How does a small helical protein hold on to a surface where hydrophobic side chains sit among amides, histidines and charges of both signs? Covering the greasy parts usually pays, but any polar group buried along the way loses its water and needs a new partner. That was the problem at this site on a PadR family transcriptional regulator from Bacteroidota.

Target sequence: MTEEEIISWIFLSIALASQTEPANIQEISNIADGINHAIPNHKELQTSISWLSKQLLISKFEKKYQLTDLGKLEYEKASKSTNILFGIWKNLELRIENINKNN

Starting minibinder, 64 residues: NNLTPDEEQDWEEYEQFRPFMRGVRAKAEKFAKENGASNEEQEEILAIAFKIGVEIFQEIIAAQ

Predicted structure:
């Protein structure tokens, strides 16, 4: 998986895991496993969370994560054209690639 | 690396969680298959097993 595929996978997992309340890393990992049939490793989670936090797309409080208002907007943009989970994941990947190009 | 000692402990705990949940998923999938679960029933079984698995893992860690 490319860096952008991994970050978008983890971002989607955080978005889904934190819909009702902030989510801990175990809850995020379980969602990620459901999406990709693979449990993310430490590096995949740490680097994605670090990148997403730097972009102000997620926030952390007391070891729990949720989307910021900006993160919610990015998720809404990615889900606007499709409700299929794989489609949302690929849309998020493209948006993240664009952010990386402009950094 | 910029990890605090608390963050390093969180990631050490996560590396214990990974093999634990791999086992939980395998047992839940085996249970569903052995009982002839539909695809929808299997998704429900996995969701319940994952919630229970997280609770059990947290109890194990708290007992250490």
């Amino acid at each position: 998986m490319t860096e952008e595929e991994i970050i978008s996978w983890i971002f989607l997992s955080i978005a889904l895991a934190s819909q009702t309340e902030p989510a801990n890393i175990q809850e995020i990992s379980n969602i990620a496993d459901g999406i990709n049939h693979a449990i993310p490793n430490h590096k995949e989670l740490q680097t994605s969370i670090s990148w997403l936090s730097k972009q102000l797309l997620i926030s952390k409080f007391e070891k729990k994560y949720q989307l910021t208002d900006l993160g919610k907007l990015e998720y809404e943009k990615a889900s606007k054209s499709t409700n299929i989970l794989f489609g949302i994941w690929k849309n998020l990947e493209l948006r993240i690639e664009n952010i990386n190009k402009n950094n | 690396n910029n990890l605090t000692p608390d963050e390093e402990q969180d990631w050490e705990e996560y590396e214990q969680f990974r093999p634990f949940m791999r086992g939980v998923r395998a047992k839940a999938e085996k249970f569903a298959k052995e009982n002839g679960a539909s695809n929808e029933e299997q998704e429900e079984i996995l969701a319940i097993a994952f919630k229970i698995g997280v609770e059990i893992f947290q109890e194990i860690i708290a007992a250490q």

All structures and binding effects here came from computation, not experiment. Each mutant carried one substitution and was compared with the parent, meaning the best design up to that point.

From what the model said, E13Y likely diminished binding by a large margin. E13, on the binder's first helix, had only grazed target Q26, and with tyrosine there the binder could not be placed on the target with confidence. The swap removed a charge and added a bulky ring, but so faint an original contact did not explain the size of the loss.

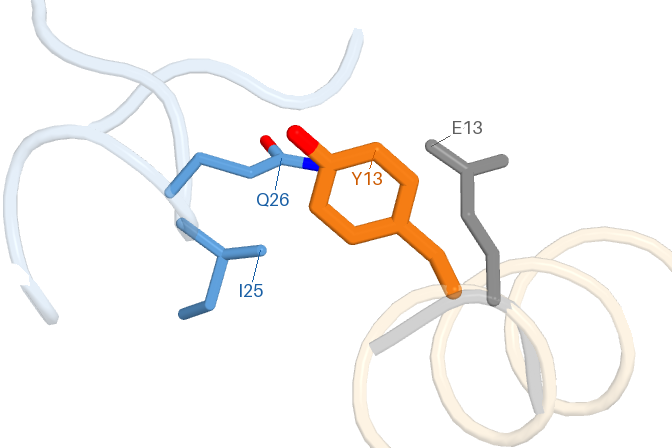
E13Y near target I25 and Q26, with the mutant laid onto the parent's pose, the old side chain in gray, the new one in orange and target residues in blue. Only one of the repeated predictions is pictured each time, with dashes for its possible hydrogen bonds; the discussion ignores those that don't recur across predictions.

It seemed that F50R left predicted affinity for the target far higher. On the binder's second helix, F50 had rested against target N30. Arginine hydrogen-bonded to that amide and lay against target D33, so a positively charged donor probably suited this polar, acidic patch better than a phenyl ring did. Elsewhere, binder V54 gained contact with target N30, binder Y14 traded packing against target N41 for P40, and binder E15 let go of target H42. This mutant became the parent.

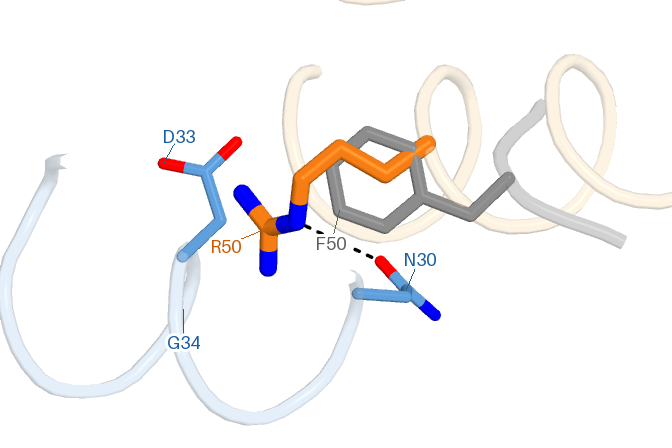
F50R with target N30, D33 and G34.

Carrying E43A, the binder was predicted to bind much like the parent. E43, on the second helix, had only brushed target H37, and alanine made no lasting contact. Binder R22 also slipped off target I39, at no evident cost. The carboxylate apparently contributed little, and the parent was kept.

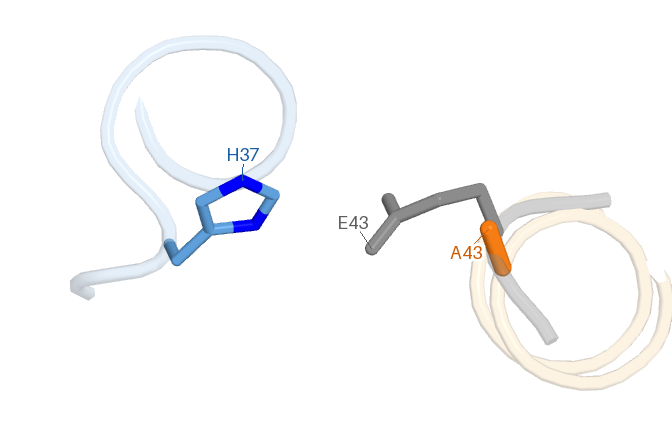
E43A beside target H37.

Set against the parent, E43H roughly matched it in computed binding. Histidine can stack or hydrogen-bond with another histidine, but here the glancing contact with target H37 gave way to no steady interaction at all. The substitution was not carried forward.

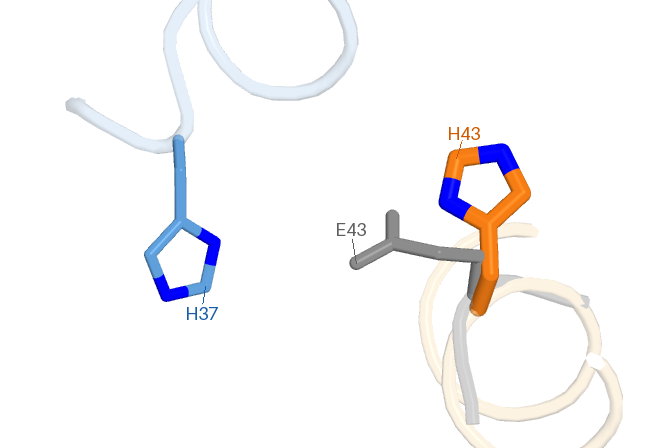
E43H beside target H37.

Benchmarked against the parent, the W11T mutant ranked far lower for predicted binding. From the first helix, W11 had spread its indole across target I25, H42, L45 and Q46. Threonine reached only H42, touching it and forming a hydrogen bond. New contacts elsewhere, including a hydrogen bond from binder E13 to target Q26, did not make up the difference. The likely reason was that a small polar side chain could not cover the hydrophobic surface that tryptophan had buried.

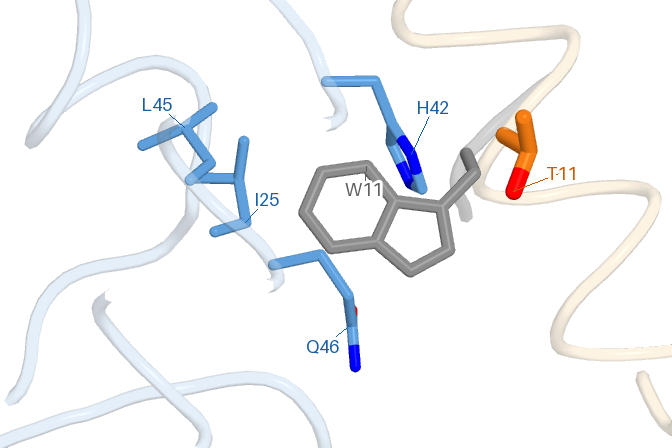
W11T with target I25, H42, L45 and Q46.

As for Y14T, the binder ended up binding far worse in the model. Y14 sat one helical turn from W11, with its ring against target S29, P40, H42 and L45, and it hydrogen-bonded to S29 and the backbone of P40. The mutant gave no reliable pose, so its contacts could not be read. Threonine kept a hydroxyl, but presumably had neither the reach to deliver it to the same place nor the bulk to replace the ring.

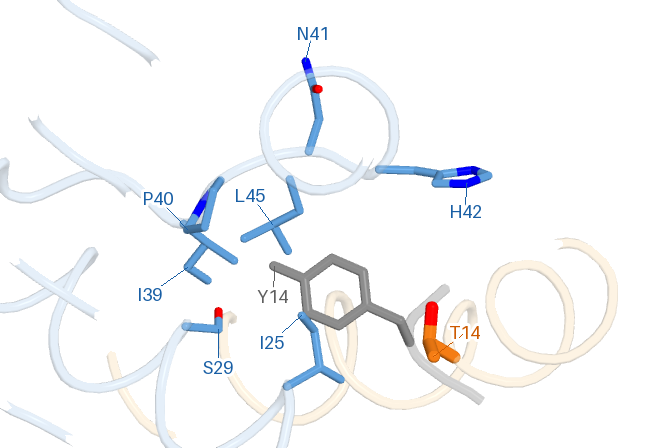
Y14T laid onto the parent's pose, with target residues including S29, P40, H42 and L45.

Going by the model, R50T likely weakened binding a great deal. Threonine still hydrogen-bonded to target N30, but arginine's contact with target D33 was gone, as was that of binder R22 with target I39. This suggested that satisfying N30 was not enough, and that length, positive charge or both mattered at binder position 50. R50 stayed.

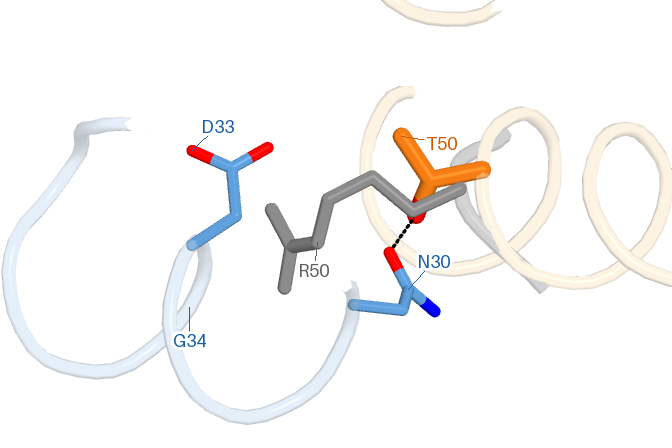
R50T with target N30, D33 and G34.

M21W appeared to leave computed affinity lower than the parent's. M21, on the first helix, had been in marginal contact with target I39. Tryptophan instead skimmed target Q26 and N30, and the binder sat in a different pose. Perhaps the rigid indole did not fit where flexible methionine had, although the change of pose made it hard to blame any one contact.

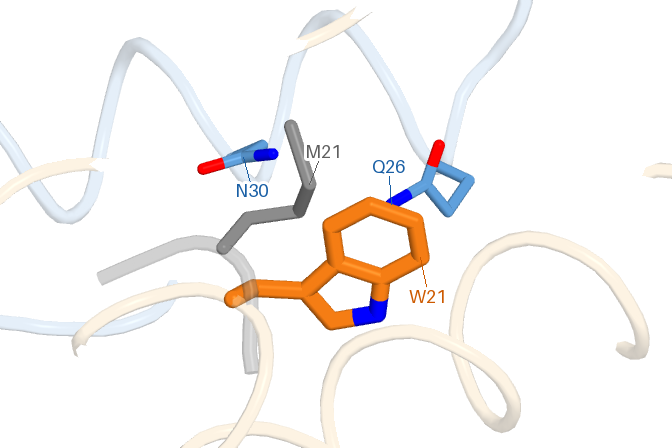
M21W near target Q26 and N30, with the parent binder laid onto the new pose.

With A62K in place, the binder was expected to bind about as well as the parent. This position lay near the end of the second helix, where neither alanine nor lysine kept up any contact with the target. An added charge with no partner seemed to make little difference, and it was not retained.

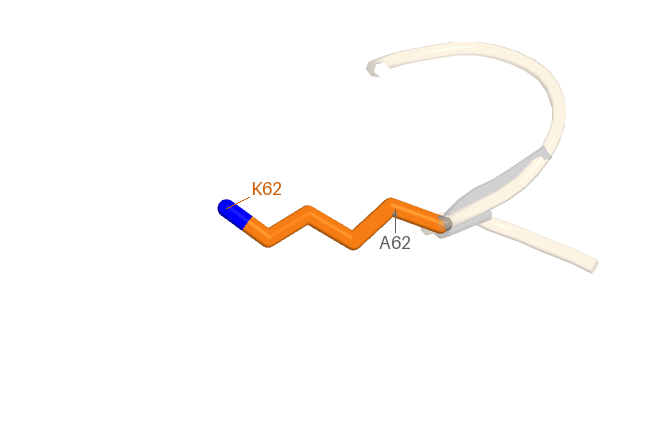
A62K, with no target residue close enough to be drawn.

In the predicted standings, R25Y fell far short of the parent. R25, on the first helix, had formed a salt bridge with target D33 while leaning on target H37 and hydrogen-bonding to its backbone. Tyrosine hydrogen-bonded to D33 and packed against it and target I39, but gave up the charge pair and the hold on H37. Binder R50 also lost its hydrogen bond to target N30, though it touched that residue, and binder V54 and F57 gained packing against target Q26. The added packing apparently could not offset a stiff ring that disturbed these polar interactions.

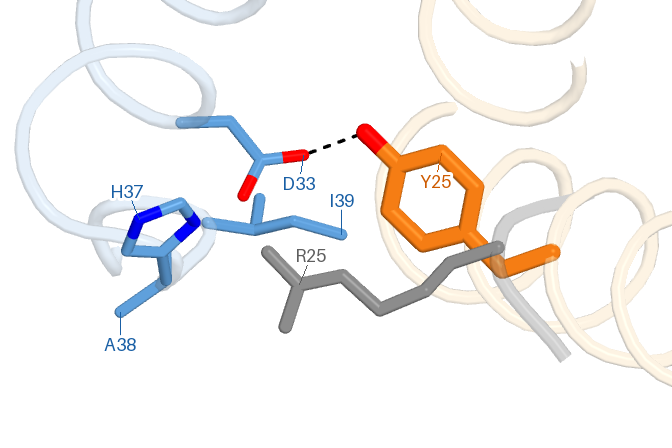
R25Y with target D33, H37, A38 and I39.

Compared with the parent, the E43D mutant ranked about equally for modelled binding and was set aside. Aspartate kept the charge on a shorter side chain and lost the faint touch on target H37. With alanine, histidine and aspartate all tolerated, binder position 43 looked peripheral to the interface.

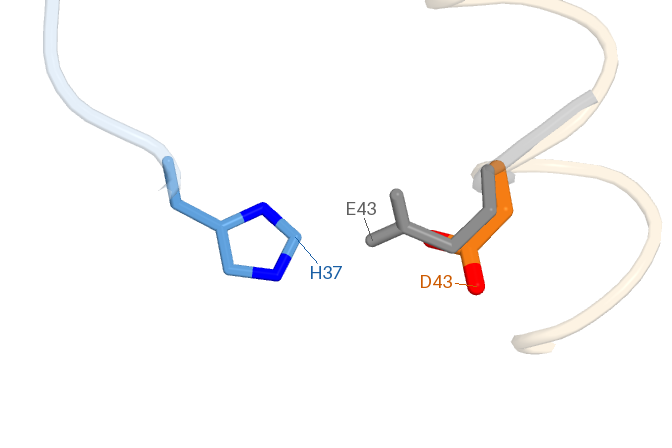
E43D beside target H37.

As for R25I, predicted binding ended up about where it had been. Isoleucine gave up the salt bridge to target D33 and the contacts with target H37, and settled against target I39. Binder M21 joined it there as binder R22 withdrew. Binder R50 now hydrogen-bonded to target N30 through its backbone, and binder Y14 lost its packing against target P40. Hydrophobic contact around I39 may have repaid the losses, which would mean that a charge at binder position 25 was not essential. The parent kept R25.

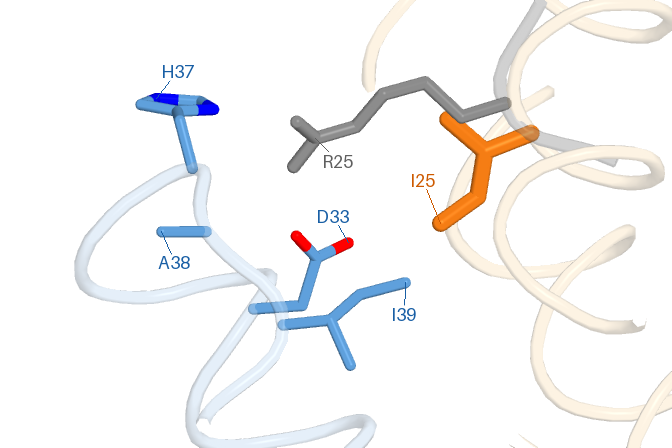
R25I with target D33, H37, A38 and I39.

The model indicated that R25K likely enhanced binding. Lysine retained the salt bridge with target D33 and packed against both D33 and I39, while the contacts with target H37 disappeared and binder R22 left I39. A plausible reading was that lysine combined what arginine and isoleucine had each offered, with a charged tip for the carboxylate and a hydrocarbon stem for its hydrophobic neighbor. This mutant became the parent, carrying F50R and R25K.

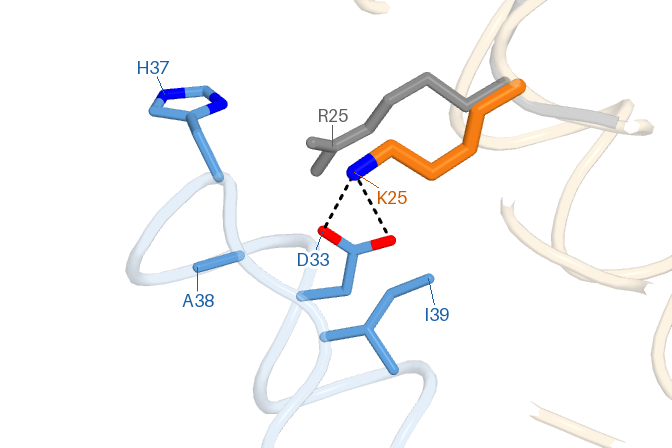
R25K with target D33, H37, A38 and I39.

It seemed that K25F left expected affinity far lower. Phenylalanine lost the salt bridge and the packing against target I39, and scarcely reached target D33. Binder E15 regained its contacts with target H42, but binder V54 came off target N30, and binder R50 bonded to N30 through its backbone instead of its side chain. Since isoleucine had been tolerated while both aromatics fared badly, ring shape and bulk probably mattered beyond the loss of charge.

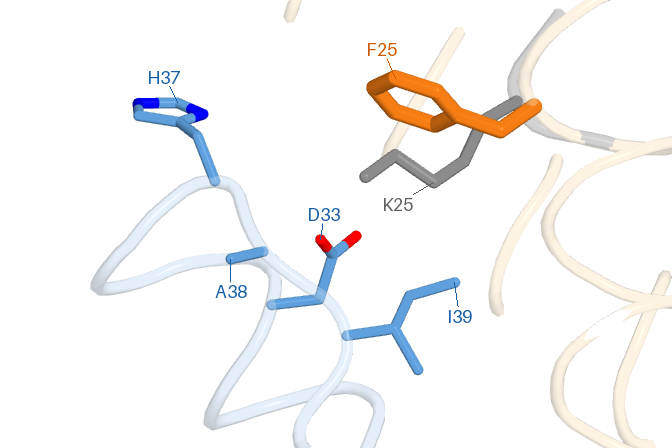
K25F with target D33, H37, A38 and I39.

Carrying R50K, the binder bound much like the parent in the calculations. Arginine had hydrogen-bonded to target N30 and rested on target D33, whereas lysine formed a salt bridge with D33. Both long cations therefore served where phenylalanine and threonine had done poorly, pointing to positive charge within reach of D33 as the useful feature. With no clear gain, R50 remained.

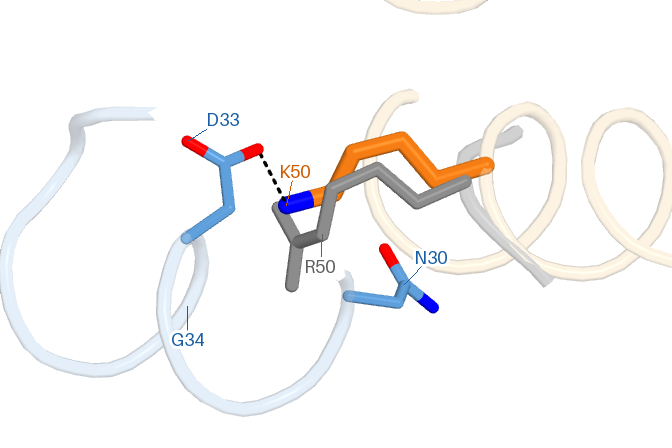
R50K with target N30, D33 and G34.

Set against the parent, D10E outperformed it in predicted binding. D10, on the first helix, had lain against target K63 and formed a salt bridge with it. Glutamate still touched K63, but paired its charge with target K60, and both packed against and hydrogen-bonded to target Y65. The extra methylene probably brought the carboxylate within range of these strand residues. That seemed to outweigh losing the salt bridge from binder D6 to target K63 and the contact of binder Y14 with target H42, and the substitution was kept.

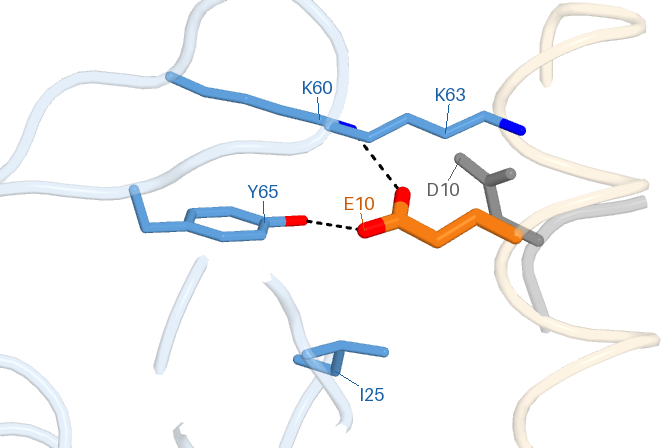
D10E with target I25, K60, K63 and Y65.

The best design overall carried D10E, R25K and F50R. It ranked far above the start for predicted binding, and its interface was modelled with confidence.

Final sequence: NNLTPDEEQEWEEYEQFRPFMRGVKAKAEKFAKENGASNEEQEEILAIARKIGVEIFQEIIAAQ

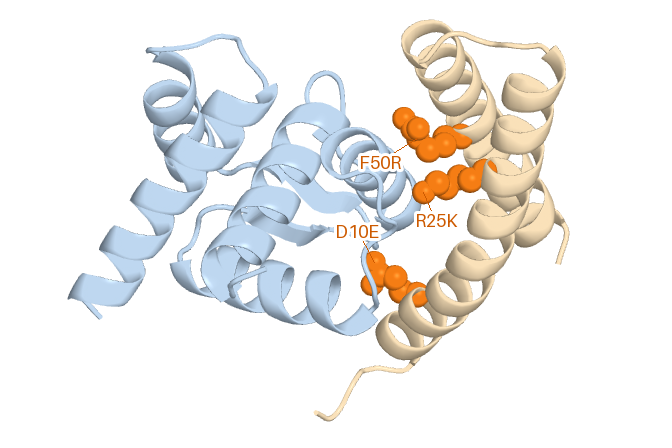
The whole final complex, with the target in pale blue, the binder in pale orange and the side chains that differ from the start as orange spheres.

For anyone designing against this site, the predictions favored an aromatic center flanked by long charged side chains. Binder W11 covered target I25, H42, L45 and Q46, while binder Y14 combined ring packing with hydrogen bonds to target S29 and the P40 backbone. On one flank, glutamate at binder position 10 reached target K60 and Y65. On the other, lysine at binder position 25 served target D33 and I39, and either arginine or lysine suited binder position 50, near target N30 and D33. Binder F17, R18, V54, F57 and Q58 also made contacts but were never varied, and the substitutions at binder positions 43 and 62 mattered little.

The predictions argued against shrinking binder positions 11, 14 or 50 to threonine, and against the aromatics tried at positions 13, 21, 25 and 50. They favored keeping the large rings over the target's I25 and L45 patch, and meeting its charges with flexible partners long enough to reach them.